# Nanobody variants against ribose 5-phosphate isomerase

Target, ribose 5-phosphate isomerase from Clostridiaceae: MKRYFNDKEKVYSKIINMLCKYQGLSKKELLSILKDESCRYLFFLLVNKYECYDLDILKRDFPSVNKNNMKNNIKKAKEKLLLNKHIRDMYFEAEEVIDRAK

Starting nanobody, numbered sequentially along the chain: DVQLVESGGGLVQPGGSLRLSCAASGMTIFVHIMGWFRQAPGKEREFIGAINLNDGSTYYAVSEKGRFTISRDNSKNTLYLQMNSLRPEDTAVYYCAAGLPGIKLTDPSQYRYWGQGTLVTVSS

Predicted complex (target, then binder):
Amino acid sequence: MKRYFNDKEKVYSKIINMLCKYQGLSKKELLSILKDESCRYLFFLLVNKYECYDLDILKRDFPSVNKNNMKNNIKKAKEKLLLNKHIRDMYFEAEEVIDRAK
Amino acid sequence: DVQLVESGGGLVQPGGSLRLSCAASGMTIFVHIMGWFRQAPGKEREFIGAINLNDGSTYYAVSEKGRFTISRDNSKNTLYLQMNSLRPEDTAVYYCAAGLPGIKLTDPSQYRYWGQGTLVTVSS
Repeated sequence: MKRYFNDKEKVYSKIINMLCKYQGLSKKELLSILKDESCRYLFFLLVNKYECYDLDILKRDFPSVNKNNMKNNIKKAKEKLLLNKHIRDMYFEAEEVIDRAK
Repeated sequence: DVQLVESGGGLVQPGGSLRLSCAASGMTIFVHIMGWFRQAPGKEREFIGAINLNDGSTYYAVSEKGRFTISRDNSKNTLYLQMNSLRPEDTAVYYCAAGLPGIKLTDPSQYRYWGQGTLVTVSS
């Protein structure tokens, strides 16, 4: 249980760090940007892809998150992935960057 | 690193037209706004217009409405500025800029990424 939580936290931190590094952002700046709906969809696609959607981890950065809105955000993000080219381009670019990171 | 490279500047006669291009490369995650600015000698950088990459909506400075058109080619990751009915007072260095969500579109200090600029000279 503790080891499982640490693995998800490491993956979550990797995603945050990679997004910050590649965009030249502080974590504070990144969290502010994720208030934007499209950026939030991208973020939830990544959290879902890399299976670090632990509510306790997410709440530290997003206090209003709960099981229902997390699930709804992932559903909406998947719909946007199908329908919005810009979100698709952002997602696949981010996925490539994260997968190449050691 | 996001890189923006403008091209298409040059010398044009009054009344003429010119199309500027801005090629974007590098990691473009979270870039939602692309804009055009210009700076004439001795003046501050002036907002021309911007496009929201999510929905394609465009916004123009009131003074430029009707003469300038912003468009893009998603397949080439390129932003365009079509300038018509050019006047000597349009002479400036033209800049492409890219911004993150939530910025004030007309405020150049809020755009995080900038090109080097391309000179447009309108002279009889």

All structures and binding effects here are computed, so experiments might show something different.

## CDR1 and its neighboring loops

How does the starting nanobody, the first template, respond to F30V, L53Y and N54H?

Result: The variant scores below the template and has no reliable pose. Binder Phe30 normally sits among target Leu19, Leu30, Ile33, Leu34, Cys39 and Leu42, a hydrophobic pocket that valine probably underfills. The CDR2 mutations near target His86 may also contribute.

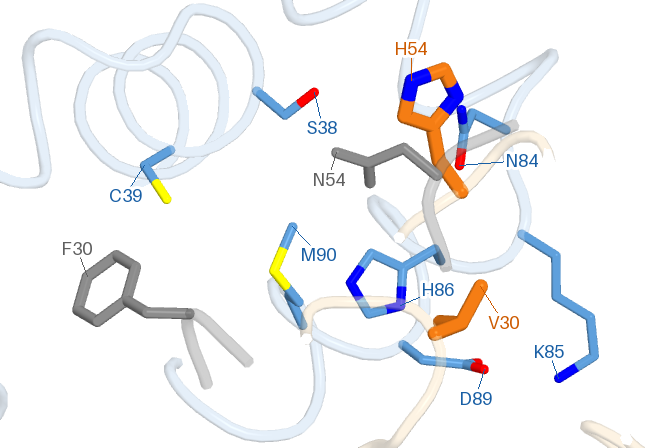
F30V and N54H overlaid on the template's pose, with old side chains gray, new ones orange and target residues, including Cys39 and His86, blue. Dashes in these pictures mark polar contacts in a single prediction; the text goes by what most predictions agree on, which may be fewer bonds.

What do M27R, I29N and L53Q do together?

Result: Computed binding goes down. In the template, binder Met27 touches target Tyr22 and Val97, Ile29 touches target Ala94, and Leu53 touches target His86. Polar replacements plausibly suit this packing poorly, though their placement is uncertain.

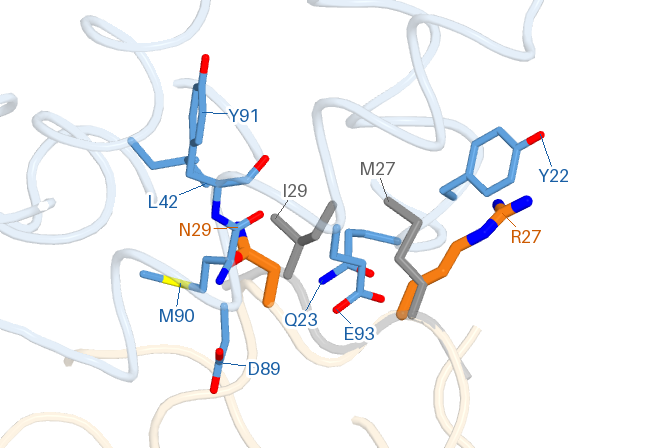
M27R and I29N on the template's pose, near target Tyr22, Gln23 and Glu93.

How does the combination I29V, L53W and Y113V fare?

Result: It comes out behind in the prediction. It shortens the side chain against target Ala94, enlarges the one against target His86 and removes a tyrosine that hydrogen-bonds to the target's Gln23 backbone. Without a dependable pose, the cause stays open.

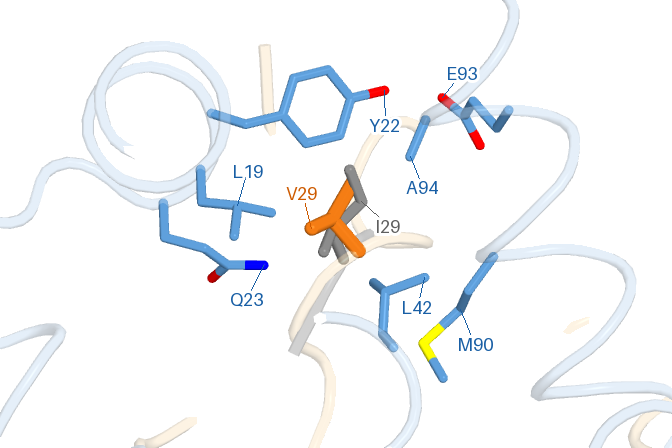
I29V beside target Gln23, Glu93 and Ala94.

What happens with F30Y alone?

Result: This variant is expected to be a weaker binder, and its position on the target is unresolved. Tyrosine adds only a hydroxyl, which probably lacks room or a hydrogen-bond partner among the pocket's leucines.

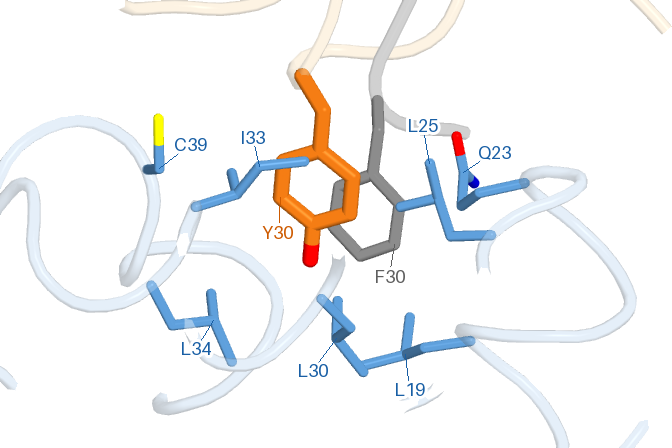
F30Y among target Leu19, Leu30, Ile33 and Leu34.

What about F30W with Y113H?

Result: The pair scores below the template, with no clear binding pose. Tryptophan may be too bulky for the pocket, while histidine may not reach the target's Gln23 backbone as binder Tyr113 does.

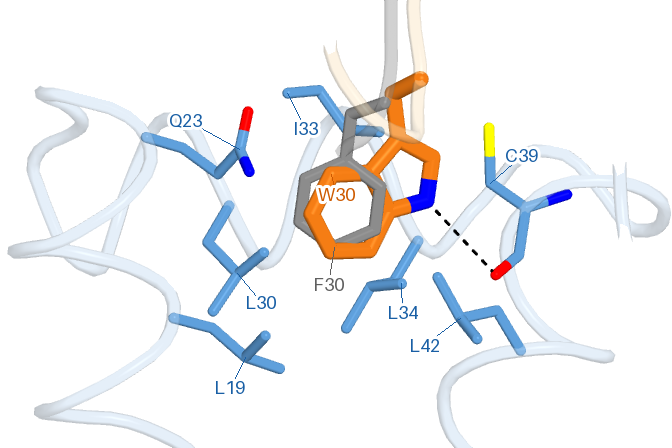
F30W with target Leu19, Ile33, Cys39 and Leu42.

How does H32M affect the design?

Result: Computed binding goes up, and this variant becomes the template. Binder His32 rests against target Ser38, whereas methionine reaches target Cys39 and Met90. A flexible, nonpolar chain seems to suit these sulfur-containing neighbors. Elsewhere, binder Asn54 gains a hydrogen bond to target Asn84, and binder Met27 loses its backbone bond to target Glu93.

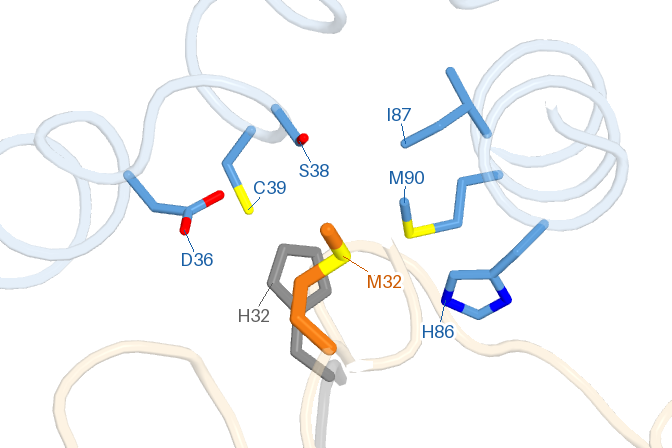
H32M near target Ser38, Cys39 and Met90.

## Across the three CDRs

Where do F30M, L53F and R112L leave the design?

Result: It falls far behind in the prediction and cannot be placed reliably. Methionine is hydrophobic but may fill the pocket less well than a flat ring. Leucine also cannot reproduce the side-chain hydrogen bonds from binder Arg112 to target Gln23, and the share of each mutation is unknown.

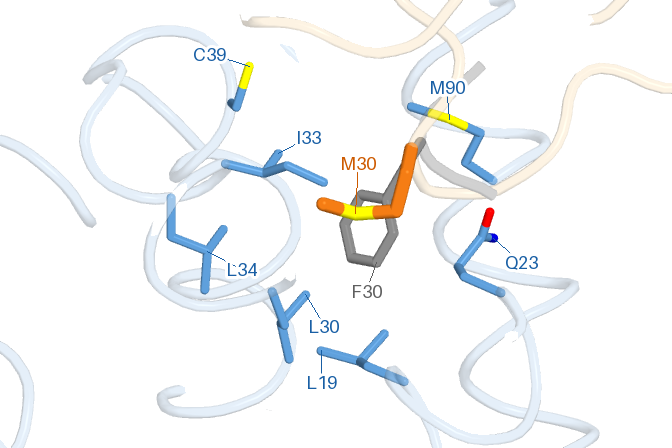
F30M among target Leu19, Leu30, Ile33 and Cys39.

What follows from N54G and R112K?

Result: The variant scores far above the template and replaces it. Binder Asn54 hydrogen-bonds to target Ser38 and Asn84, while glycine makes a backbone bond to target Lys80. Binder Lys112 only grazes target Gln23, losing arginine's bonds. New hydrogen bonds link binder Asn52, the Leu53 backbone and Asn77 to target Asp36, Asn84 and Asp89, respectively. Glycine may let CDR2 settle closer, but neither mutation is tested alone.

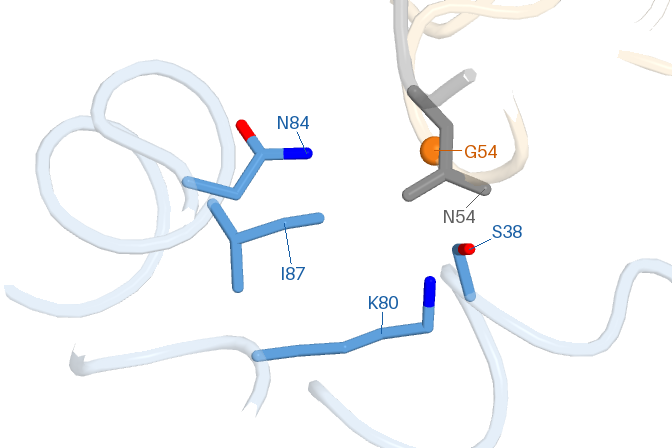
N54G beside target Ser38, Lys80 and Asn84.

How do T28S, I29Y and V31P compare with this template?

Result: By the model, the variant is much less likely to bind, and its pose is uncertain. Serine trims a side chain touching target Tyr22, and tyrosine may crowd the space between target Leu19, Leu42 and Ala94. Proline, lacking an amide hydrogen, could disturb binder Val31's backbone bond to target His86.

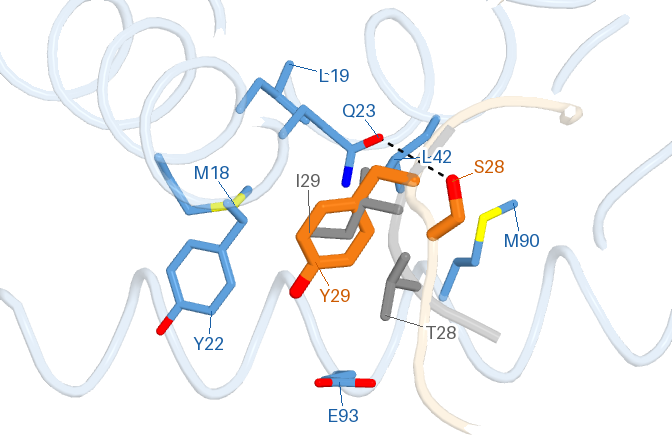
I29Y and T28S near target Leu19, Tyr22 and Glu93.

What is the effect of F30T, N52P and L100I?

Result: Computed binding drops sharply, leaving no trustworthy pose. Threonine is small and polar for the pocket, proline removes the amide that bonds to target Asp36, and isoleucine changes the shape facing target Ile33. Any of these could matter.

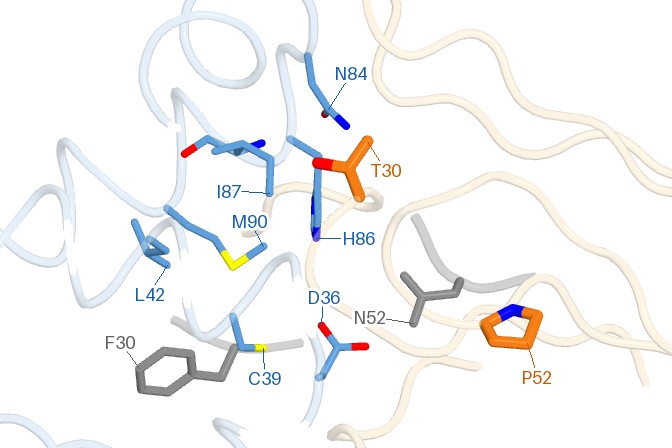
F30T and N52P on the template's pose, with target Asp36, Cys39 and Leu42.

How does the single mutation P101D fare?

Result: It scores far below the template. Binder Pro101 lies against target Ile33, Asp36 and Cys39. Aspartate could repel target Asp36 and loosen a loop that proline stiffens, although no firm pose confirms this.

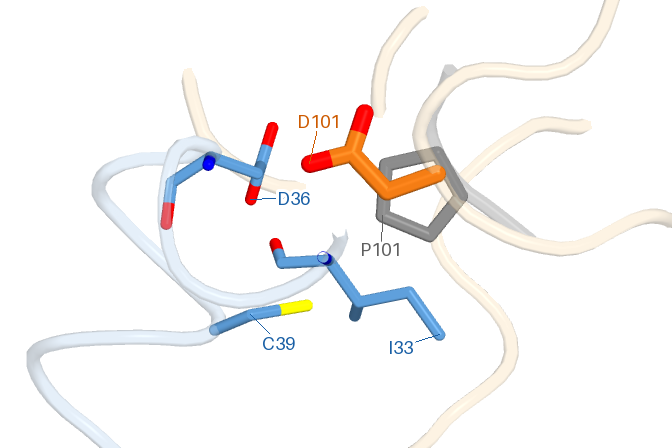
P101D on the template's pose, beside target Ile33, Asp36 and Cys39.

## CDR1 and CDR2 along the target helices

What happens with M27F, I29V and L53I?

Result: The variant is expected to be a stronger binder and is carried forward as the template. Binder Met27 touches target His86 in the preceding template, whereas phenylalanine lies against target Tyr22, Glu93 and Val97. Binder Val29 keeps the backbone bond to target Gln23 and the contact with Ala94, trading target Leu19, Tyr22 and Leu42 for Met90 and Glu93. Binder Ile53 preserves leucine's contacts, and framework Asp73 and Lys76 gain backbone bonds to target His86. The smaller valine may make room for the ring. I29V also appears in a lower-scoring variant, so it earns no credit by itself.

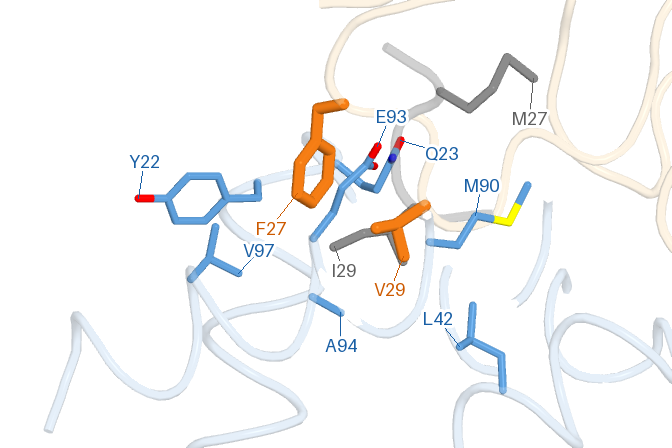
I29V and M27F against target Tyr22, Glu93, Ala94 and Val97.

How do T28F and N52F change the prediction?

Result: The design comes out far behind. Binder position 28 keeps its backbone bond to target Glu93 but loses threonine's side-chain bond and its contact with target Met90. Binder Phe52 gives up the bond to target Asp36 and finds no lasting partner. Both sites appear to favor small polar groups.

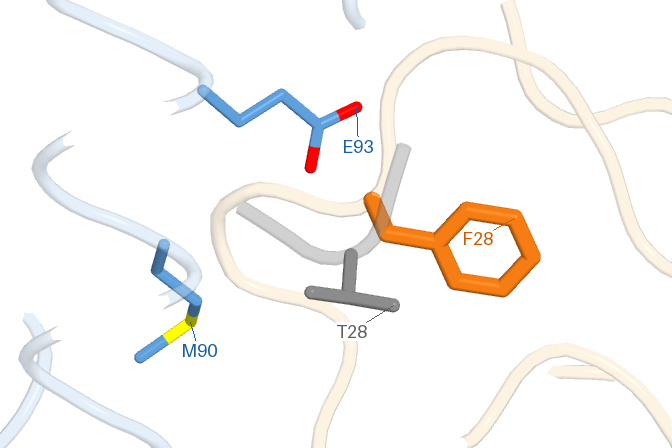
T28F beside target Met90 and Glu93.

What does V29W do on its own?

Result: Computed binding goes down steeply. Tryptophan reaches target Leu19 and Tyr22, but binder Phe27 leaves target Tyr22, Glu93 and Val97 for His86. The two rings probably compete for one surface, so the new contacts come at a neighbor's expense.

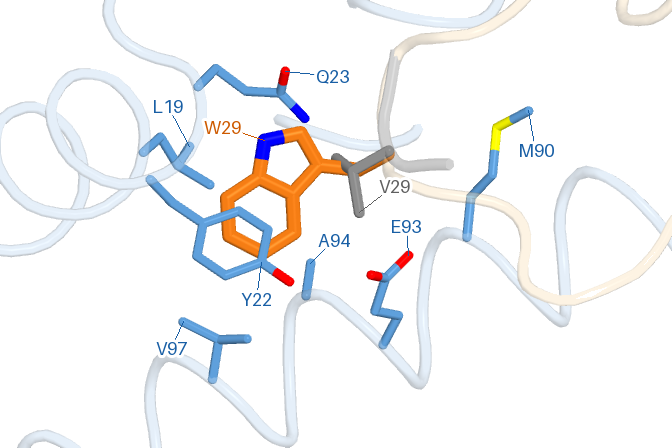
V29W among target Leu19, Tyr22, Gln23 and Ala94.

And N52M on its own?

Result: This is expected to be a much weaker binder. Methionine loses the hydrogen bond to target Asp36 and makes no stable contact, while binder Met32 slips away from target Ser38 and Cys39. This isolated change suggests that asparagine's bond helps hold the surrounding interface in place.

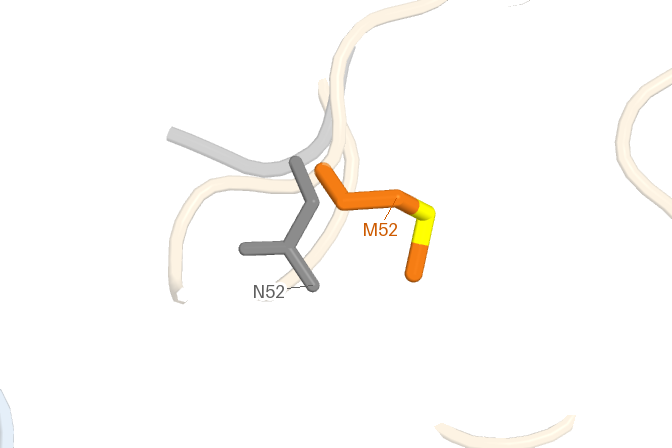
N52M with the old binder overlaid on the new pose and no target residue close enough to draw.

## The loops around the pocket

How does the template respond to T28E and L100N?

Result: The variant scores below it. Binder Glu28 abandons target Met90 and Glu93 for Tyr22 and Gln23, perhaps repelled by Glu93's like charge. Binder Asn100 still touches target Ile33 but exchanges packing against Leu25 for a hydrogen bond to Gln23. The new polar bonds apparently do not repay the losses.

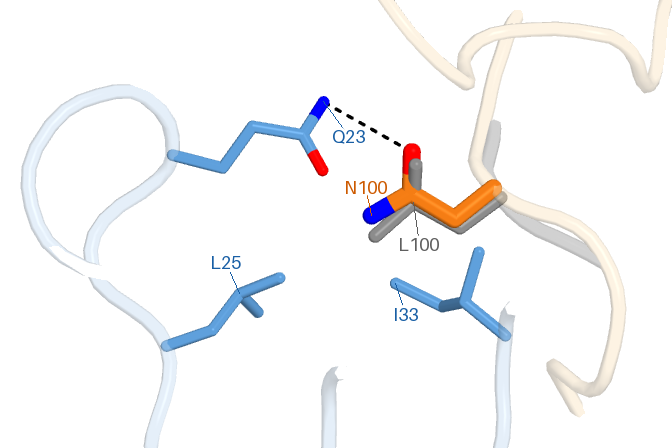
L100N near target Gln23, Leu25 and Ile33.

What comes of G26R, F30V and I53L?

Result: Binding is far less likely, by the model, and no convincing pose emerges. Binder Gly26 hardly meets the target, and leucine occupies position 53 in earlier templates. Losing the pocket-filling ring is therefore a likely cause, though arginine could also distort CDR1.

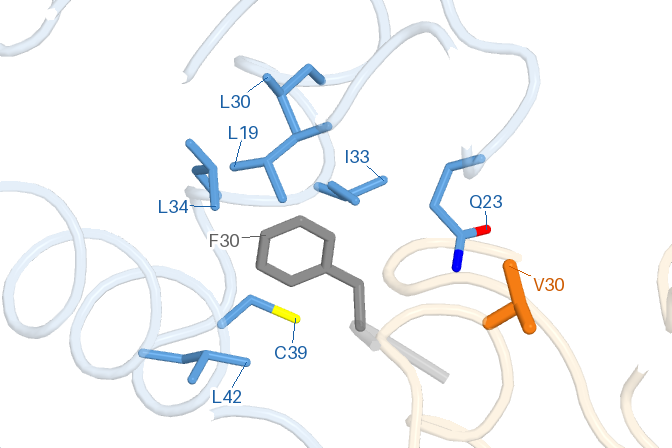
F30V on the template's pose, among target Leu19, Leu30, Ile33 and Leu42.

How do M32V and G54Y fare together?

Result: They put the design far behind in the prediction. Binder Val32 only brushes target Cys39, while Tyr54 takes over methionine's patch of target Ser38, Cys39, Ile87 and Met90. Glycine's backbone bonds to target Lys80 and Asn84 disappear, as does binder Asn52's bond to target Asp36. Covering the patch this way seems to displace CDR2.

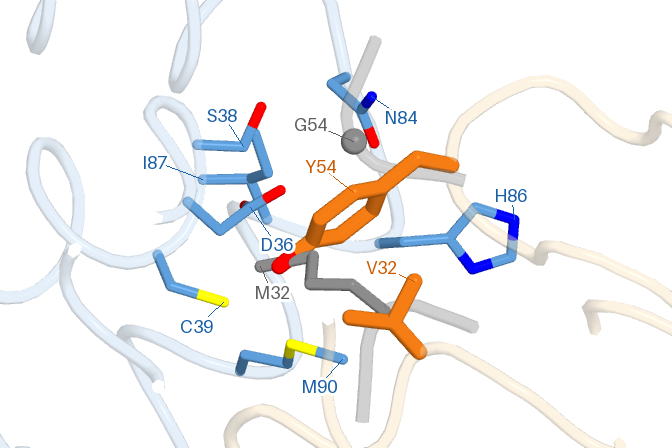
G54Y and M32V around target Ser38, Cys39, Ile87 and Met90.

What is predicted for G26V with M32N?

Result: The pair scores far below the template. Binder Asn32 hydrogen-bonds to target Asp36 and still touches Cys39, but leaves target Ser38, Ile87 and Met90. Binder Val26 makes no consistent contact, and neighboring Phe27 shifts off target Tyr22, Glu93 and Val97. Lost nonpolar packing at either site could explain the drop.

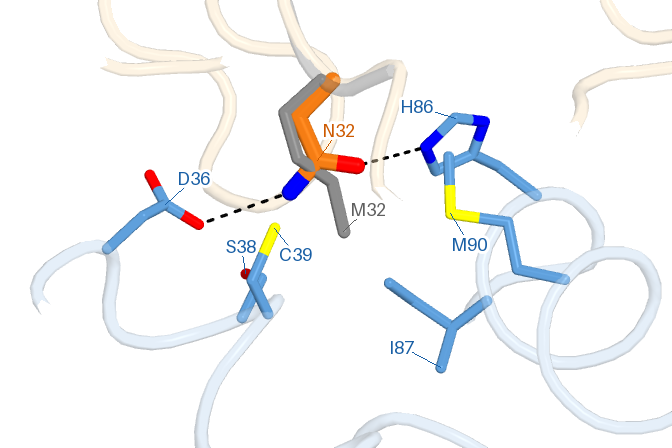
M32N near target Asp36, Cys39, Ile87 and Met90.

## The whole interface

The best design carries M27F, I29V, H32M, L53I, N54G and R112K, and comes out far ahead of the start in the prediction.

Its sequence: DVQLVESGGGLVQPGGSLRLSCAASGFTVFVMIMGWFRQAPGKEREFIGAINIGDGSTYYAVSEKGRFTISRDNSKNTLYLQMNSLRPEDTAVYYCAAGLPGIKLTDPSQYKYWGQGTLVTVSS

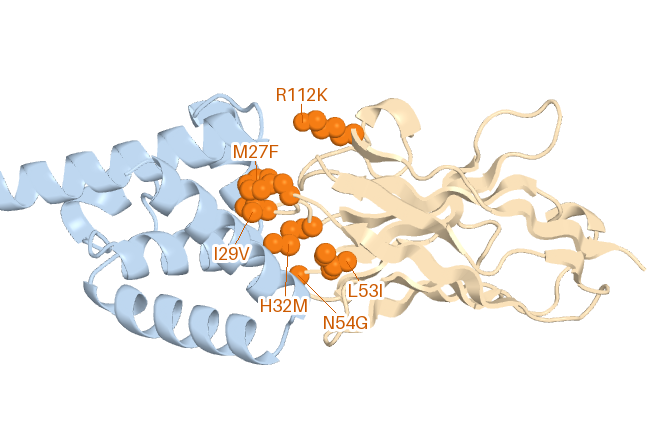
The final complex, with the target pale blue, the binder pale orange and side chains that differ from the start as orange spheres.

The predictions favor a hydrophobic CDR1 centered on binder Phe30 in the target's leucine-rich pocket. Every variant replacing it falls behind, even with tyrosine alone. Around it, they favor binder Met32 against target Cys39, Ile87 and Met90, and Phe27 against target Tyr22 and Val97, paired with a compact aliphatic residue at binder position 29.

The favored polar contacts join binder Thr28 to target Glu93, binder Asn52 to target Asp36, and the binder's Gly54 backbone to target Lys80 and Asn84. In CDR3, nonpolar Leu100 and Pro101 cover target Ile33. The predictions argue against large rings at binder position 29, nonpolar replacements for Asn52, shorter side chains at position 32, and negative charge beside target Asp36 or, less certainly, Glu93.